A tryptophan in a short helix, flanked by exposed strands, marks this site on the heat-shock protein Hsp20 from Acidobacteriota. The binder is a nanobody. Nothing here has been tested at the bench: the structures and all effects on binding are computed.

Target sequence: MSRKRVLIRRYAGEVKYRRPSGPLWEPAADIYKTSEGWVIKLDLAGVRPDDLEVLIVGDELIVRGVRRDSFINEGWSYYQLEITYSRFERAISIPCDWTQACIRSESREGWLIVHITCDK

Starting nanobody: QVQLQESGGGLVQAGESLRLSCAASGGTFSINNMGWFRQAPGKEREFVASIWLSTRVIYAMDFVKGRFTISRDNSKNTLYLQMNSLKPEDTAVYYCAASLNDYLSAKPEDYDYWGQGTQVTVSS

Numbering runs sequentially along each chain, not by an antibody scheme. Every swap is made in the incumbent, the best nanobody so far.

Initially, binder Ile58 and Ala60 pair, backbone to backbone, with the target strand carrying Val54 and Ile56, while binder Tyr59 lies against target Trp98. In CDR3, binder Leu104 pairs with the backbone of target Ile103.

What does Val57Gly + Ser105Gly do? Predicted affinity is much lower. Val57, in CDR2, rests on target Val54 and Ser105, whereas the binder's own Ser105, in CDR3, only grazes target Ala101. The variant cannot be placed reliably. Lost packing and a looser backbone are plausible causes, but neither swap is isolated.

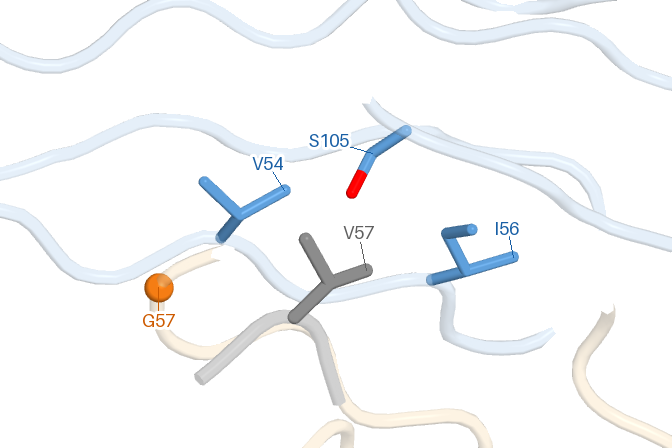
Val57Gly laid onto the earlier pose, with the old side chain gray, the new residue orange, and target Val54, Ile56 and Ser105 blue. Dashes in these pictures mark polar contacts in a single prediction; some don't hold up in repeat predictions, and the text doesn't count them.

How does Arg56Asn fare in CDR2? It is predicted to be neutral, so the incumbent stays. Arginine forms a salt bridge with target Asp50, while asparagine only brushes target Val54. A new hydrogen bond from binder Asp62 to the backbone of target Gly58 may offset the loss.

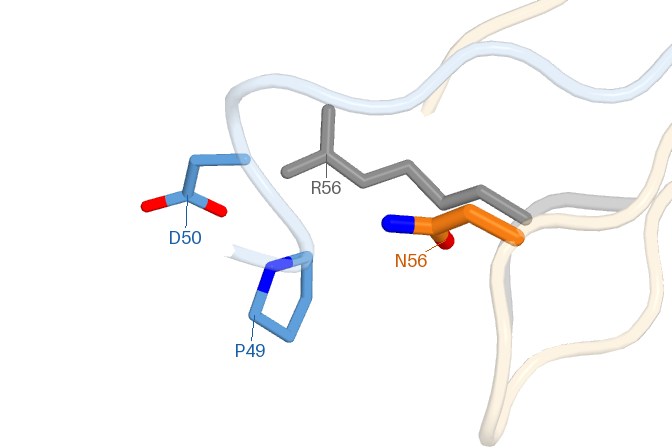
Arg56Asn with target Pro49 and Asp50.

What comes of Ile58Leu + Ser105Phe? The calculation strongly disfavors the pair. Ile58, in CDR2, bonds to the backbone of target Val54 and Ile56 and leans on target Leu55, while binder Ser105 hardly meets the target. No trustworthy pose emerges, and this step alone cannot tell which swap is responsible.

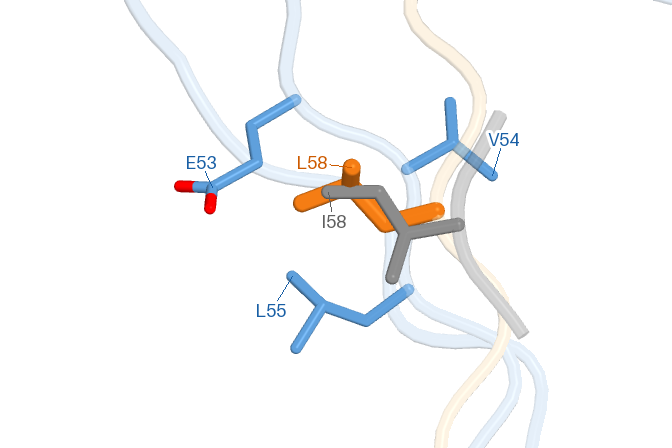
Ile58Leu with target Glu53, Val54 and Leu55.

And Tyr103Arg in CDR3? Predicted affinity is about the same, and the swap is not kept. Tyrosine lies against target Cys102 and Arg104, and arginine retains only the cysteine. Elsewhere, binder Arg56 trades its salt bridge for a backbone bond to target Val54, and binder Asp62 meets target Gly58, so gains and losses may cancel.

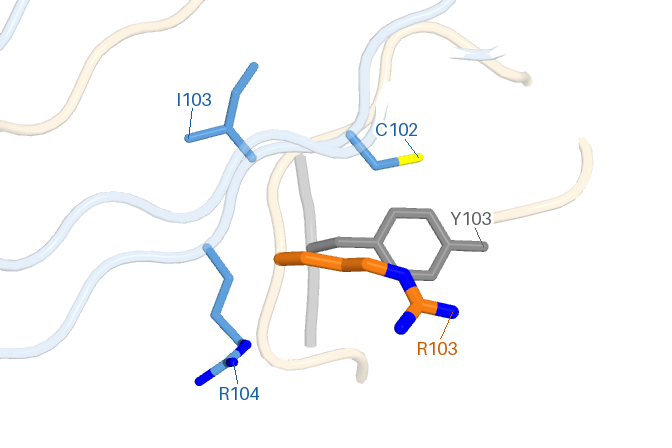
Tyr103Arg with target Cys102, Ile103 and Arg104.

What happens with Ile58Tyr? It is predicted to destabilize the complex greatly. Isoleucine sits within the strand pairing, against target Leu55, but the tyrosine variant has no dependable pose. The ring may be too bulky to let the backbones meet.

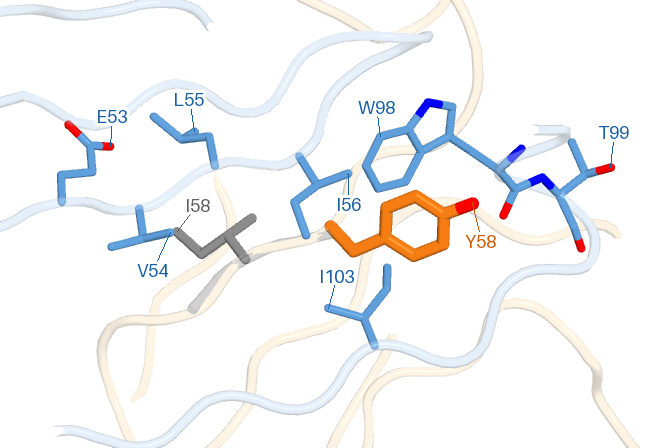
Ile58Tyr laid onto the earlier pose, with target residues including Glu53, Leu55 and Trp98.

How does the complex respond to Thr55Asn in CDR2? Predicted affinity is far lower. Threonine hydrogen-bonds to target Ser105, and with asparagine the binding pose becomes uncertain. An amide can also form hydrogen bonds, but its different reach and shape probably suit this spot poorly.

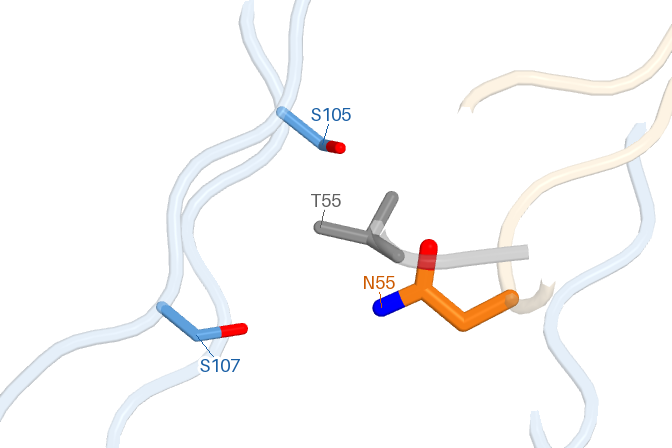
Thr55Asn laid onto the earlier pose, with target Ser105 and Ser107.

What does Ile58Leu do alone? The calculation shows no real preference, and isoleucine stays. Leucine preserves the backbone bonds and the contact with target Leu55, and also reaches target Glu53. Binder Ala106 gains contact with target Thr99, while binder Arg56 loses its salt bridge. This tolerance suggests that the earlier paired penalty comes from Ser105Phe, alone or in combination.

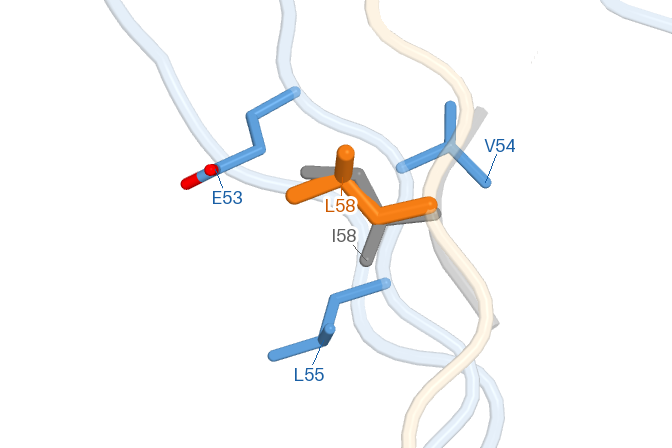
Ile58Leu beside target Glu53, Val54 and Leu55.

What about Tyr59Leu + Leu104Trp, spanning CDR2 and CDR3? Together they are predicted to be neutral, and neither is carried forward. Tyr59 touches target Ile56, Trp98 and Ile103 and hydrogen-bonds to the Trp98 backbone. Leucine keeps only Ile103 of these, but adds packing and a backbone bond with target Val54. Trp104 retains the backbone bond to target Ile103 and covers both that residue and target Ile56, so the larger side chain may fill in for the smaller.

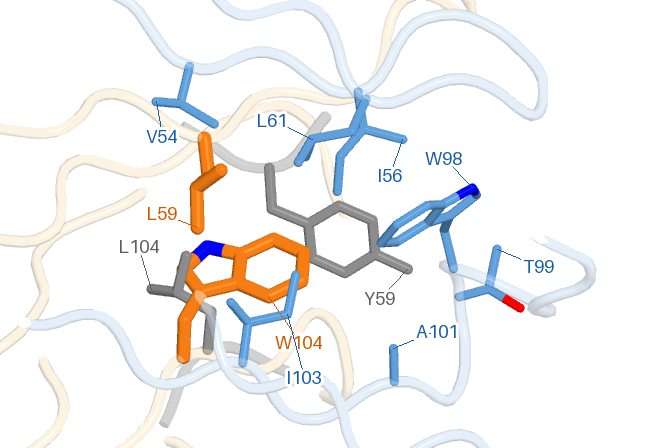
Tyr59Leu + Leu104Trp with target residues including Val54, Ile56, Trp98 and Ile103.

Where does Val57Glu lead? It is predicted to be highly deleterious. Valine's contacts with target Val54 and Ser105 give way to an unresolved pose. A likely reason is the cost of burying a charge on a largely nonpolar patch.

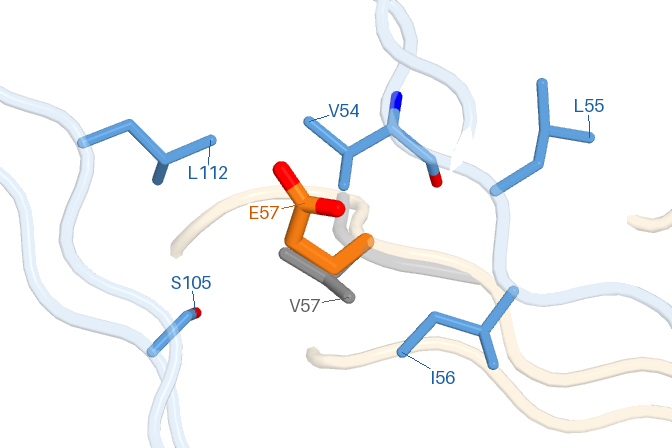
Val57Glu laid onto the earlier pose, with target residues including Val54, Ser105 and Leu112.

What is the effect of Tyr103Trp? Predicted affinity is essentially unchanged, leaving the incumbent in place. The larger ring keeps target Cys102 but loses target Arg104, perhaps balanced by a hydrogen bond from binder Asp62 to the backbone of target Gly58.

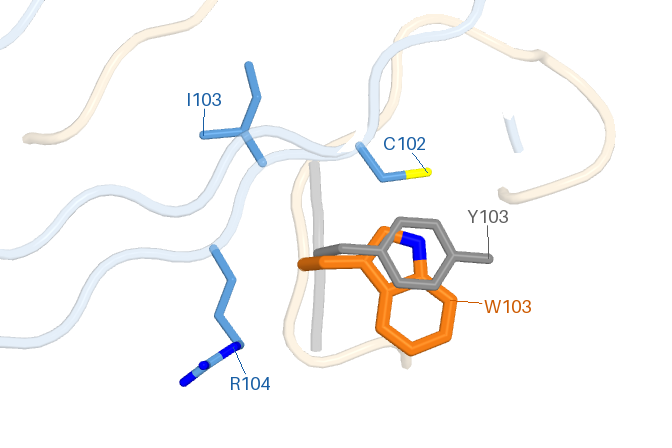
Tyr103Trp with target Cys102, Ile103 and Arg104.

And Tyr103His? Predicted affinity is higher, and this variant becomes the incumbent. Histidine also keeps target Cys102 and loses target Arg104. The same Asp62 bond appears, and binder Val57 now reaches target Ile56. The smaller ring may let CDR2 settle more closely, though the local contacts do not explain its advantage over tryptophan.

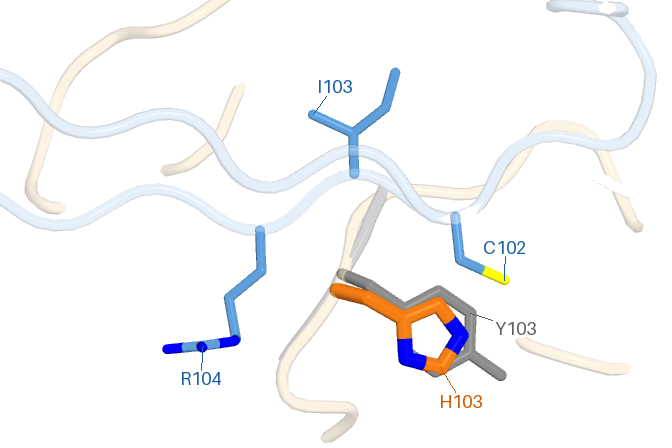
Tyr103His with target Cys102, Ile103 and Arg104.

What does Leu104Gly do next door? The step is heavily disfavored by the calculation. In the incumbent, leucine both bonds to the backbone of target Ile103 and nestles against it. Glycine keeps only the bond, although binder His103 gains contact with target Arg104. Backbone pairing seems insufficient without a side chain to bury surface and steady the loop.

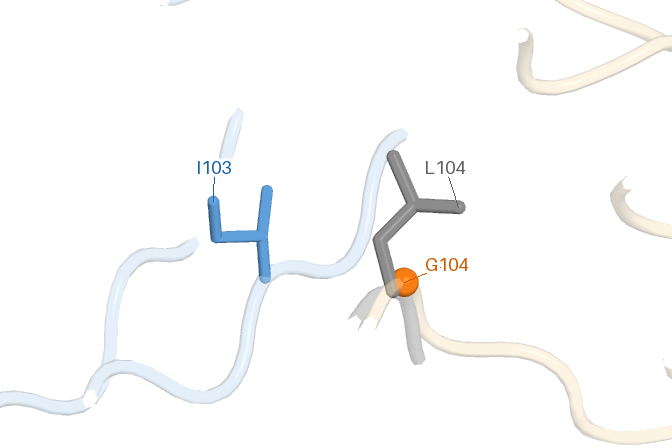
Leu104Gly with target Ile103.

How does Thr55Ser compare? Predicted affinity is lower. Threonine here hydrogen-bonds to target Ser105 and fits against target Ser105, Glu106 and Leu112, whereas serine merely skims Ser105. Among other shifts, binder Arg56 loses its salt bridge and binder Val57 loses target Ile56 and Leu112. Threonine's methyl group probably supplies packing and helps aim the hydroxyl.

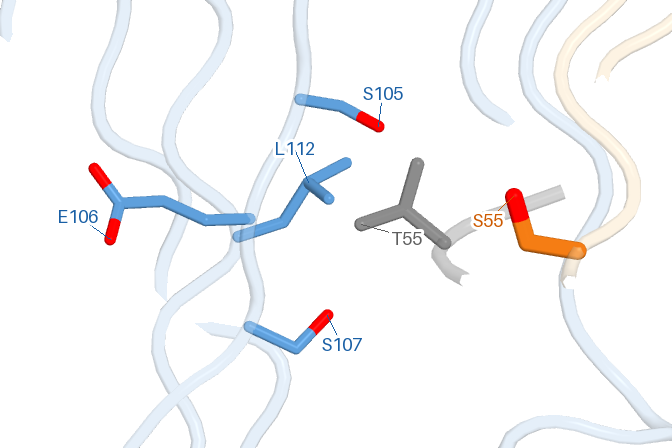
Thr55Ser with target Ser105, Glu106, Ser107 and Leu112.

What follows from Asp102Glu + Ser105Val in CDR3? The pair is predicted to destabilize the complex severely. Asp102, salt-bridged to target Arg104 at the start, only grazes it in the incumbent, and glutamate just brushes target Ile103 and Arg104. Valine loses serine's faint touch on target Ala101, and binder Lys65 loses a salt bridge to target Glu60. These changes do not readily explain so large a penalty or assign it to either swap.

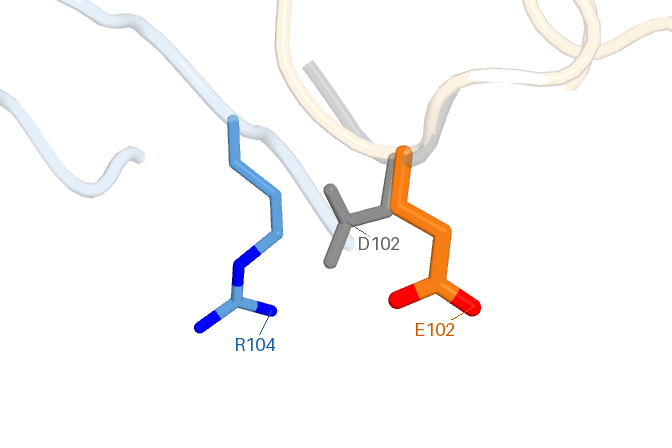
Asp102Glu with target Arg104, the old binder laid onto the new pose.

How does Leu104Met fare? Predicted affinity is much higher, making this the new incumbent, with His103 retained. Like leucine, methionine bonds to the backbone of target Ile103 and rests against it. Binder Trp52 also gains contact with target Ser105. The flexible, unbranched chain may fit more snugly, but such similar contacts leave the size of the gain unexplained.

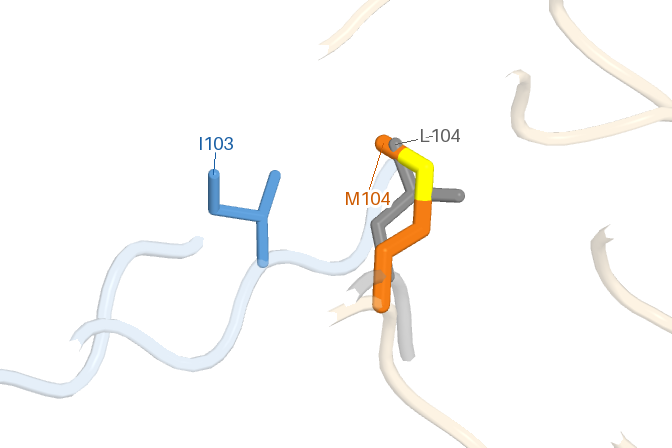
Leu104Met with target Ile103.

What does Trp52Leu + His103Tyr bring? The pair is predicted to be beneficial and is carried forward. In CDR2, leucine keeps tryptophan's packing against target Arg104 and Ser105, without its hydrogen bond to the Ser105 backbone. The restored tyrosine covers target Arg104 as well as Cys102. Binder Asp62 now touches target Gly58 without hydrogen-bonding, and binder Val57 leaves target Ser105. Closer packing around target Arg104 may help, but neither swap can be credited alone.

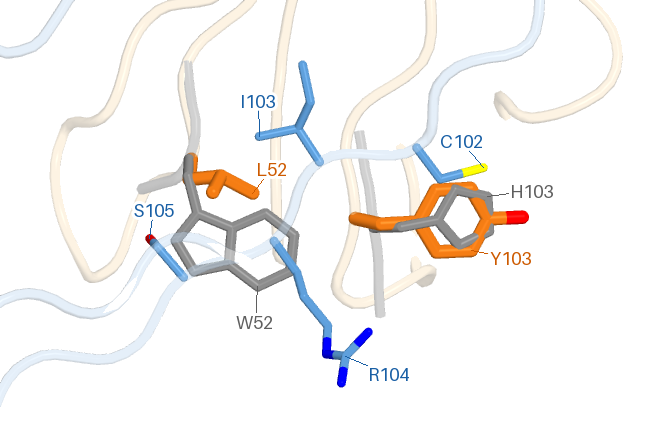
Trp52Leu + His103Tyr with target Cys102, Ile103, Arg104 and Ser105.

That variant is the best overall. It differs from the start by Trp52Leu + Leu104Met, with much higher predicted affinity and a confidently modelled interface.

Final nanobody: QVQLQESGGGLVQAGESLRLSCAASGGTFSINNMGWFRQAPGKEREFVASILLSTRVIYAMDFVKGRFTISRDNSKNTLYLQMNSLKPEDTAVYYCAASLNDYMSAKPEDYDYWGQGTQVTVSS

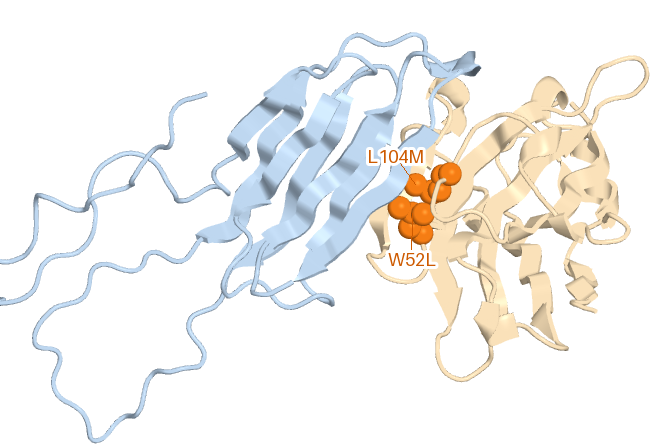
The whole final complex, with the target pale blue, the binder pale orange, and the side chains from Trp52Leu + Leu104Met as orange spheres.

The predictions favor a binder that pairs with exposed target backbone: binder positions 58 and 60 along target Val54 to Ile56, and binder position 104 with target Ile103. In the binder, they prefer threonine at 55, valine at 57, isoleucine or leucine at 58, and above all methionine at 104. Binder Tyr59 covers target Trp98, and its replacement by leucine is tolerated alongside Leu104Trp.

Binder positions 56 and 103 are more forgiving. The Arg56 salt bridge appears dispensable, and the preference at 103 may depend on context: histidine is favored in the starting background, and tyrosine together with Leu52 once Met104 is present.

The calculations argue against serine or asparagine at binder position 55, glutamate at 57, tyrosine at 58 and glycine at 104. Every pair that replaces binder Ser105 is also strongly disfavored, so keeping that serine is the cautious choice, although it is never tested alone.